# Reading the interface between a nanobody and a YwqK family antitoxin

The starting design was a 121-residue nanobody, modelled with all three CDR loops against a YwqK family toxin-antitoxin system antitoxin from Ruminococcus albus. All structures and outcomes here were computed, and none was checked by experiment.

Target sequence: MKPSEIDVLSKEYVIEHGTEFHGEEICWGGDYGDLVCSSEGVPFTGLLFELYRNGNLAYYSYYEKGRQHGLSIRFHVSGNIESCGVFAGGFPVGKSYEWYDSGKLKLIRDHYKNDYHYKYTEYDENEDIVRQGEA

Starting nanobody: QVQLVESGGGLVQAGGSLRLSCAASGFTFDDLLTWWYRQAPGKEREWVAAIRWLTDRTWYADSVKGRFTISRDNAKNTVYLQMNSLKPEDTAVYYCNVIESYWFLPAKSYWGQGTQVTVSA

Numbering runs sequentially along each chain, not by an antibody scheme. Residues are the nanobody's unless marked as the target's.

CDR1 and nearby framework tryptophans lay along the target loop spanning Phe21 to Trp28. CDR2 formed salt bridges with target Glu20 and Glu50, while CDR3 laid aromatic side chains across the target's strands. Each trial altered the incumbent, meaning the best design up to that point.

## The CDR1 and CDR2 face

Trial 1 was Trp35Leu + Thr55Asp. Trp35 had rested on target Gly23, Glu24 and Ile26, and Thr55 on target Tyr52. After these changes, predicted binding was far looser. No reliable placement emerged, though a new carboxylate near target Glu50 may have been unwelcome.

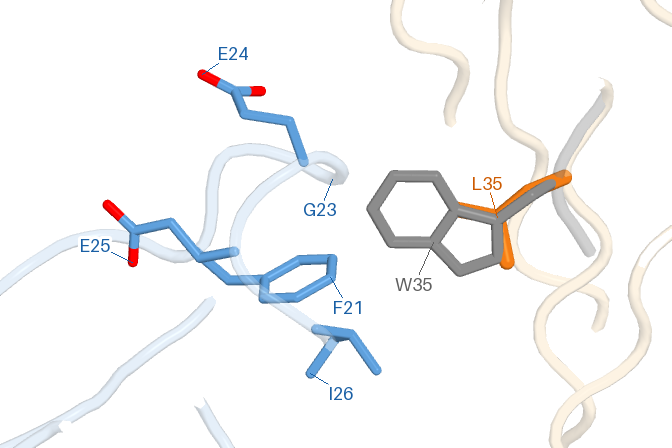
Trp35Leu overlaid on the earlier pose near target Gly23, Glu24 and Ile26, with the old side chain gray, the new one orange and target residues blue. Throughout, dashed lines are the polar contacts of just the one model drawn; the text counts only contacts that most of the models share.

Trial 2 combined Arg52His + Leu105Glu. Arg52 had formed the salt bridge to target Glu50, and Leu105 had leaned on target Tyr118. The variant was predicted to be a much weaker binder than the incumbent. Its position was uncertain, but giving up a charge pair and making a hydrophobic contact acidic could both have hurt.

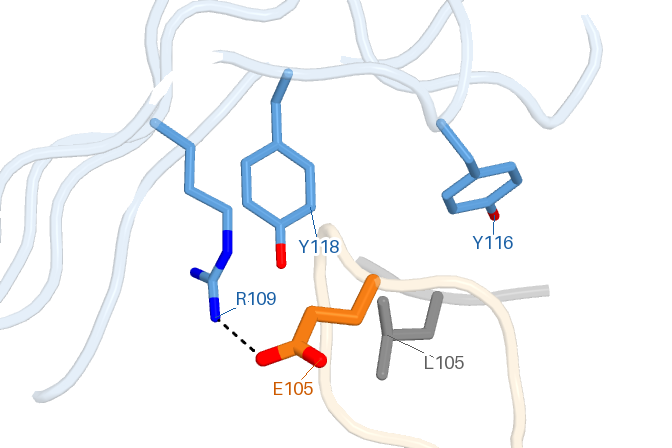
Leu105Glu beside target Arg109, Tyr116 and Tyr118.

Trial 3 made Ala50Glu + Arg52Asn, replacing an alanine that grazed target Gly23 and, again, the partner of target Glu50. In the prediction, its binding underperformed the incumbent's. It could not be placed with confidence either. Removing a positive charge and adding a negative one probably suited this acidic patch poorly.

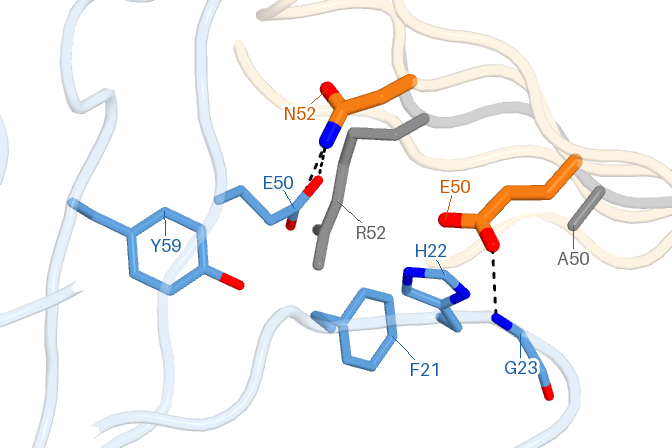
Ala50Glu + Arg52Asn near target Gly23, Glu50 and Tyr59.

Trial 4 was Thr55Leu + Pro106Arg, at residues touching target Tyr52 and Tyr116 respectively. The pair left predicted affinity about unchanged, and the incumbent stayed. Leu55 now also reached target Glu50 and Ala58, and Arg106 added a hydrogen bond to target Tyr32. However, Trp35 lost its hold on target Gly23 and Glu24, so gains and losses may have cancelled.

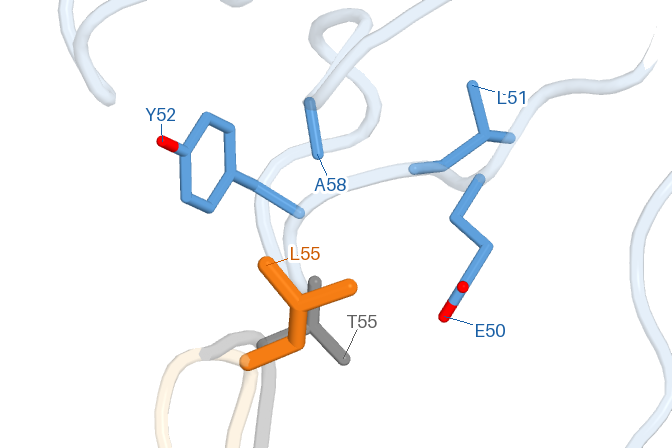
Thr55Leu among target Glu50, Tyr52 and Ala58.

Trial 5, Leu33Ala + Trp35Lys, replaced the CDR1 residues covering target Phe21, Gly23, Glu24 and Ile26. Affinity was estimated to be close to the incumbent's, and the changes were not kept. Ala33 made no lasting contact and Lys35 only brushed target Trp28. Elsewhere, Asp31 gained a salt bridge to target Arg74 and CDR2 picked up packing, which may have compensated.

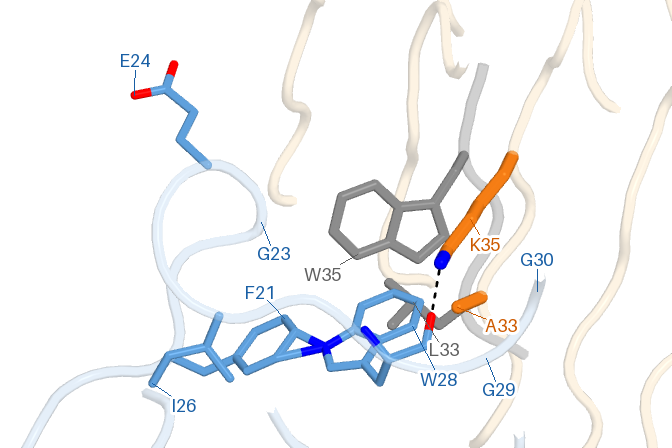
Leu33Ala + Trp35Lys near target Phe21, Ile26 and Trp28.

## The CDR3 loop and the CDR2 turn

Trial 6 introduced Trp103Lys + Leu105Ile. Trp103 had lain against target Tyr59 and Arg74, and Leu105 against target Tyr118. With these changes the nanobody was predicted to bind more tightly, and the variant became the incumbent. Lys103 formed salt bridges with target Glu82 and Glu98, and there was a backbone hydrogen bond with target Arg109, while Ile105 only skimmed target Tyr118. Pairing with both glutamates plausibly outweighed the like charge of nearby target Arg74, though the lysine was not tested alone.

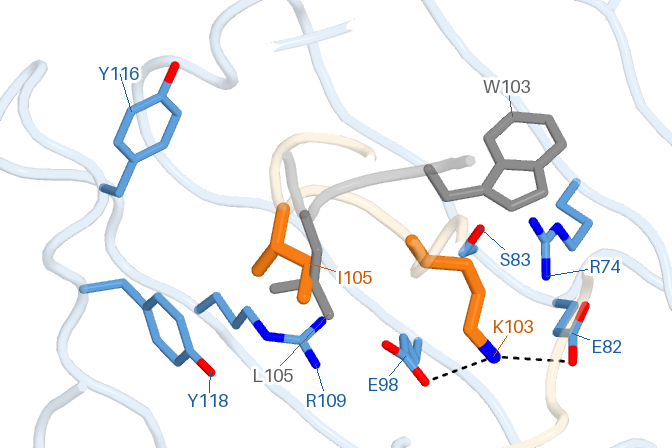
Trp103Lys + Leu105Ile with target Arg74, Glu82, Glu98 and Tyr118.

Trial 7 was Asp56Trp + Arg57His + Trp59Leu. Asp56 had lightly touched target Arg53, Arg57 had paired with target Glu20, and Trp59 had covered target Phe21 through Gly23. This variant was modelled as by far the weaker binder. Trp56 rested on target Arg53, His57 on target His22, and Leu59 on target Gly23 and Glu24. These contacts apparently could not replace a salt bridge and a broad aromatic ring.

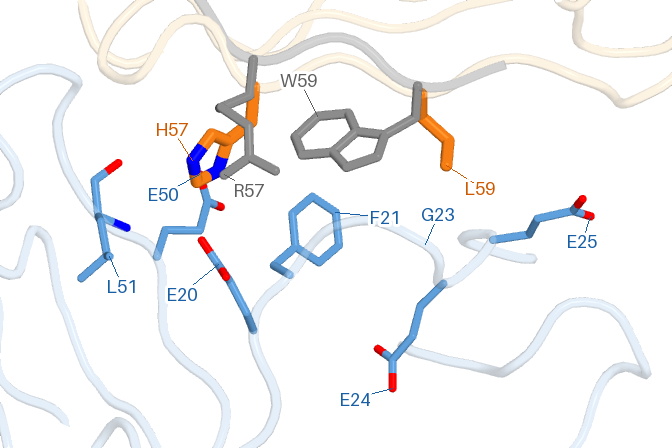
Arg57His + Trp59Leu near target Glu20, Phe21, Gly23 and Glu24.

Trial 8 made Thr55Ile + Asp56Glu, at residues adjoining target Tyr52 and Arg53. Its predicted binding fell far short of the incumbent's. With no dependable pose, contacts offered no explanation for such modest substitutions costing so much.

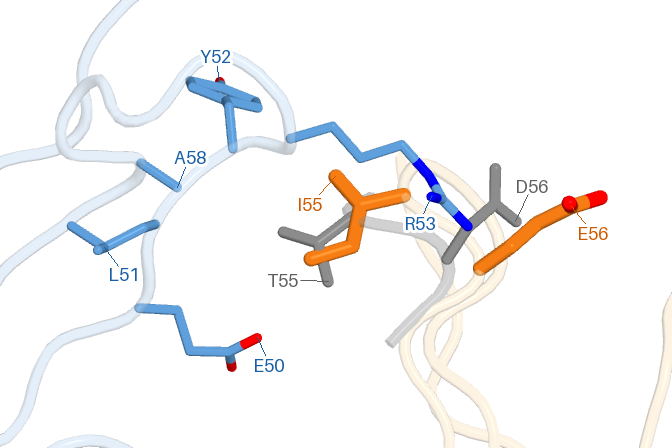
Thr55Ile + Asp56Glu laid onto the earlier pose beside target Tyr52 and Arg53.

Trial 9 was Tyr102Gly + Ala107Pro + Ser109Asn. In the incumbent, Tyr102 had no stable contact, while Ala107 and Ser109 just reached target Gly33 and Asp34 respectively. Together the changes raised predicted affinity, and all were carried forward. Pro107 settled against target Tyr32 and Gly33, Asn109 met target Trp28, and Gly102 stayed out of contact. Glycine permits unusual backbone angles and proline restricts them, so a better-fitting loop shape may have accompanied the new packing.

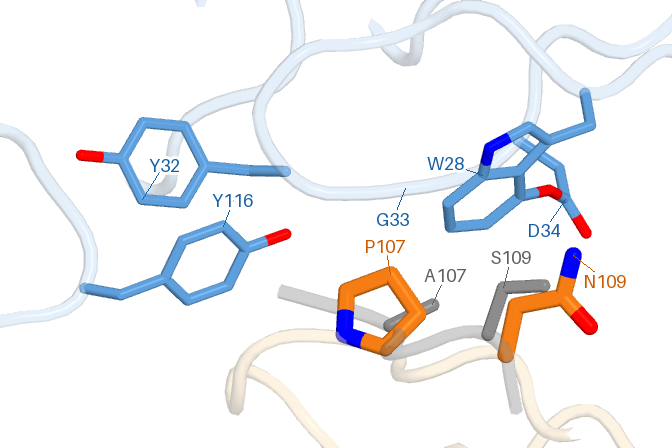
Ala107Pro + Ser109Asn near target Trp28, Tyr32 and Gly33.

## The CDR3 tip and its surroundings

Trial 10 combined Phe104Ala + Pro106Met. Phe104 had sat on target Ser72, Cys84, Gly85, Phe87 and Ser96, and Pro106 on target Tyr116. Estimated affinity was far lower than the incumbent's, and the complex had no well-defined arrangement. Small target residues leave room for a ring on this strand surface, and alanine probably left that space empty.

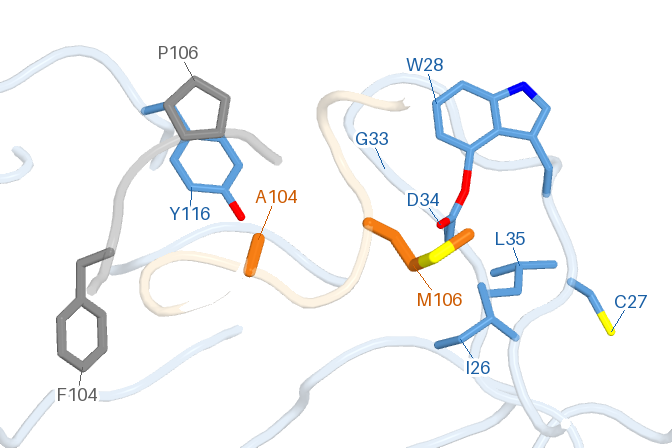
Phe104Ala + Pro106Met superimposed on the earlier pose, with target Trp28, Gly33 and Tyr116.

Trial 11 was Lys103Asp + Phe104Glu + Ile105Val. The old residues had engaged the target's Glu82 and Glu98, its patch around Phe87, and its Tyr118, in that order. Afterward, binding was expected to be much looser. No trustworthy pose emerged. Aspartate would likely have repelled the glutamates, and Glu104 would have brought charge onto an uncharged surface.

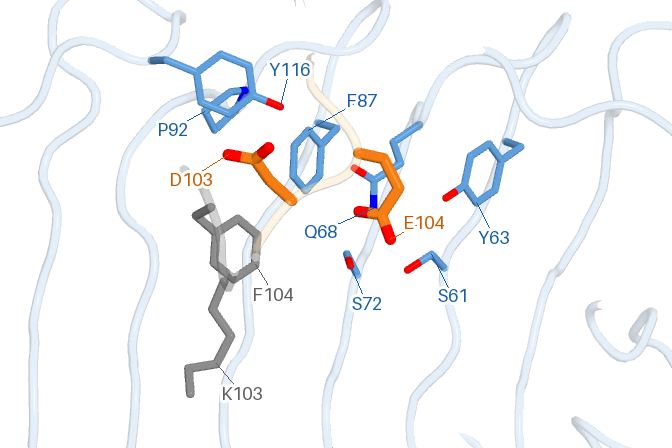
Lys103Asp + Phe104Glu overlaid on the earlier pose, with target Ser72, Phe87 and Pro92.

Trial 12, Arg57Tyr + Lys103Arg, altered the partner of target Glu20 and the partner of target Glu82 and Glu98. The variant was modelled as the weaker binder. Tyr57 hydrogen-bonded to target His22 but lost the salt bridge, and Arg103 kept its bridge to target Glu82 but not to Glu98. Either loss could have contributed, and keeping a positive charge at 103 did not preserve both pairings.

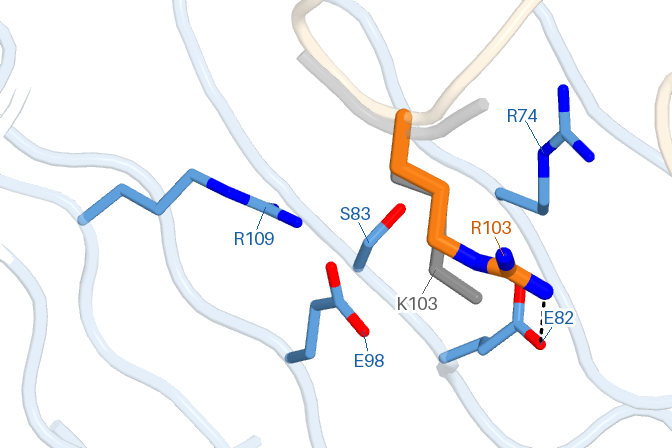
Lys103Arg among target Arg74, Glu82 and Glu98.

Trial 13 made Asp56Pro + Ile99Thr + Ile105Val. Asp56 had rested on target Arg53, Ile99 had grazed target Ile26, and Ile105 had met target Tyr118. Computed binding lagged far behind the incumbent's, with no credible placement. Proline may have distorted the CDR2 turn, while the other changes trimmed hydrophobic surface.

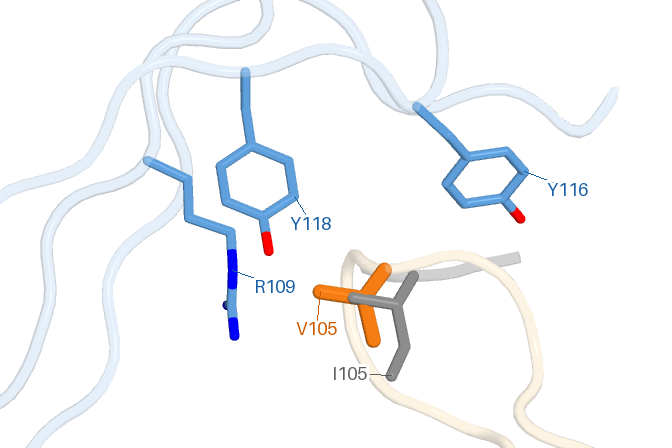
Ile105Val next to target Arg109, Tyr116 and Tyr118.

Trial 14 was Trp59Asn + Pro106Phe + Asn109Gln. The old side chains had contacted target Phe21 through Gly23, target Tyr116 and target Trp28, respectively. The combination sharply lowered predicted affinity and left the pose unresolved. As in trial 7, a smaller residue at 59 probably covered the target loop poorly, though other changes accompanied it both times.

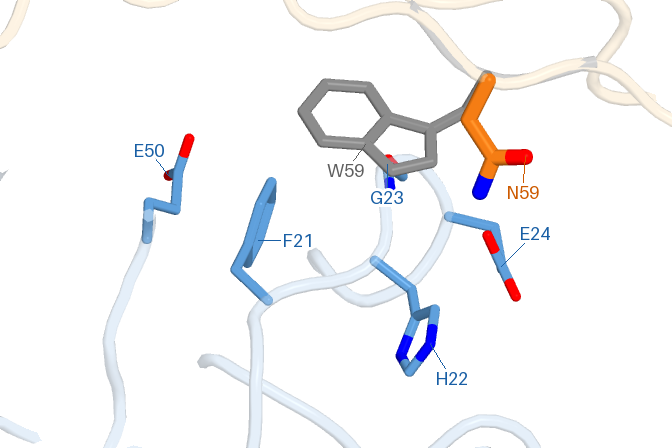
Trp59Asn placed on the earlier pose near target Phe21, His22 and Gly23.

Trial 15 combined Trp35Glu + Ile99Val + Phe104Tyr. Trp35 and, marginally, Ile99 had touched target Ile26, while Phe104 had occupied the patch around target Phe87. Affinity was estimated at far below the incumbent's, and the model could not settle on a placement. Glutamate near target Glu24 and an extra hydroxyl at 104 were both plausible liabilities, so this did not show that tyrosine alone was harmful.

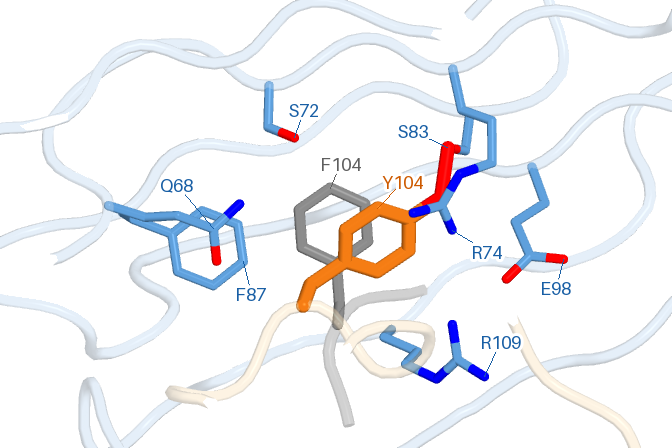
Phe104Tyr with target Ser72, Arg74, Ser83 and Phe87.

## Contacts with the target's tyrosines

Trial 16 was Trp35Ile + Pro106Tyr, at residues lying on target Ile26 and Tyr116 respectively. After these changes, the nanobody was expected to bind far more loosely. Tyr106 touched both target Tyr32 and Tyr116, but Ile35 scarcely reached target Ile26, and Ile105 lost target Tyr118. The added aromatic contact may have come at the expense of the loop's overall fit.

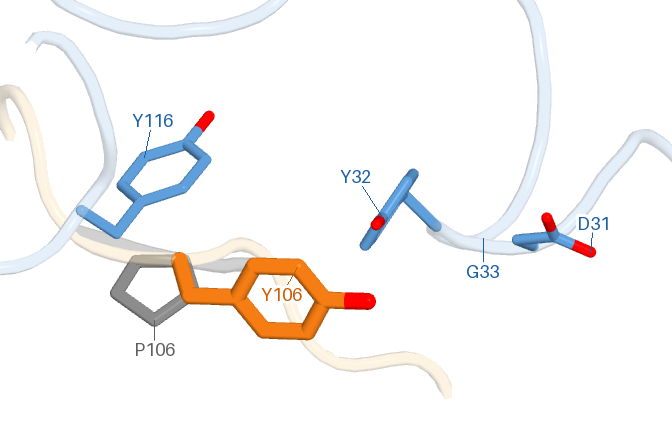
Pro106Tyr near target Tyr32, Gly33 and Tyr116.

Trial 17 made Pro106Leu + Pro107Tyr. Pro106 had rested on target Tyr116, and Pro107 on target Tyr32 and Gly33. The result was predicted to be a much weaker binder. Leu106 made a backbone hydrogen bond with target Tyr116, and Tyr107 touched only target Gly33. Lys103, Phe104 and Ile105 also lost contacts, with target Arg109, Ser72 and Tyr118 respectively, suggesting that the prolines had helped position the whole tip.

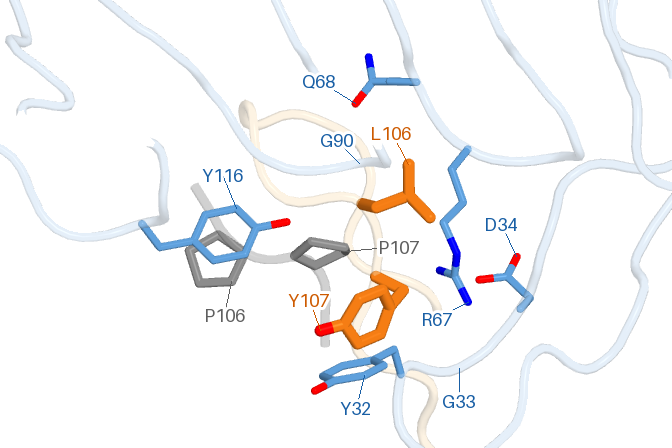
Pro106Leu + Pro107Tyr near target Tyr32, Gly33 and Tyr116.

Trial 18 was Leu54Arg + Ile105Leu. Leu54 had lain against target Tyr52 and Arg74, and Ile105 against target Tyr118. Its predicted binding outperformed the incumbent's, and both changes were kept. Arg54 hydrogen-bonded to target Tyr52 and formed a salt bridge with target Glu82, despite lying against target Arg74. Leu105, the original residue, maintained the contact with target Tyr118. The new polar interactions were the likelier source of the gain, although neither change was isolated.

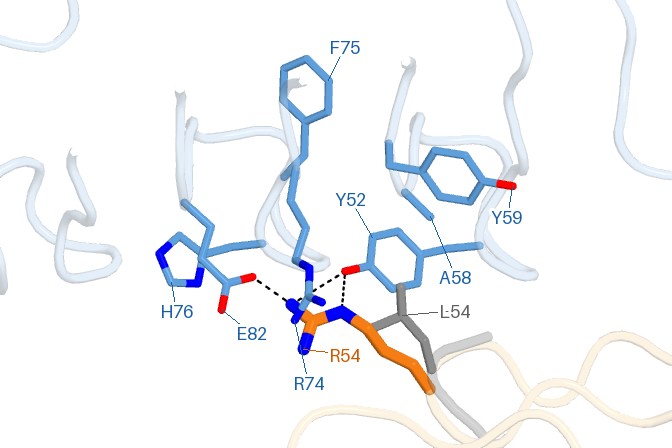
Leu54Arg among target Tyr52, Arg74 and Glu82.

## The assembled interface

The trial 18 variant was the best overall, differing from the start by Leu54Arg + Tyr102Gly + Trp103Lys + Ala107Pro + Ser109Asn. It was predicted to bind far better than the starting design, with moderate confidence in the modelled interface.

Final nanobody: QVQLVESGGGLVQAGGSLRLSCAASGFTFDDLLTWWYRQAPGKEREWVAAIRWRTDRTWYADSVKGRFTISRDNAKNTVYLQMNSLKPEDTAVYYCNVIESGKFLPPKNYWGQGTQVTVSA

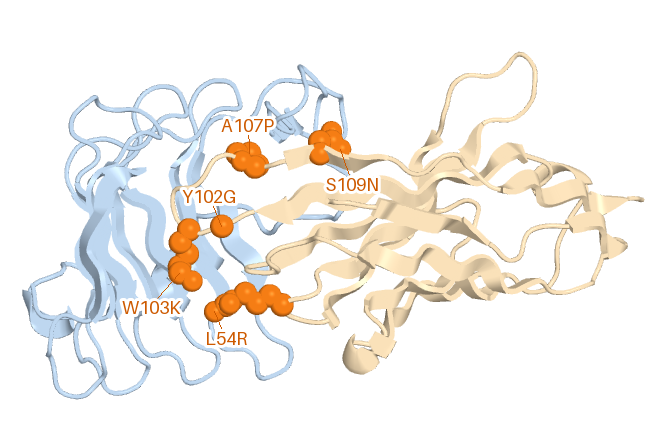
The final complex, with the target pale blue, the nanobody pale orange and side chains that differ from the start shown as orange spheres.

The predictions favored long, positive side chains facing the target's glutamates: Lys103 for Glu82 and Glu98, Arg54 for Glu82, Arg52 for Glu50, and Arg57 for Glu20. They also favored Phe104 on the target patch around Gly85 and Phe87, Trp59 over target Phe21 through Gly23, and leucine or isoleucine at 105 against target Tyr118. Prolines at 106 and 107 suited target Tyr116 and Tyr32. Trp35 was a reasonable default, although lysine there was tolerated alongside Leu33Ala, as was arginine at 106 alongside Thr55Leu.

Since every trial combined changes, the warnings are inferences too. The predictions argued against adding acids near the target's glutamates or at hydrophobic contacts, shrinking Trp59 or Phe104, giving up the salt bridges, and replacing the CDR3 prolines with bulky hydrophobic residues.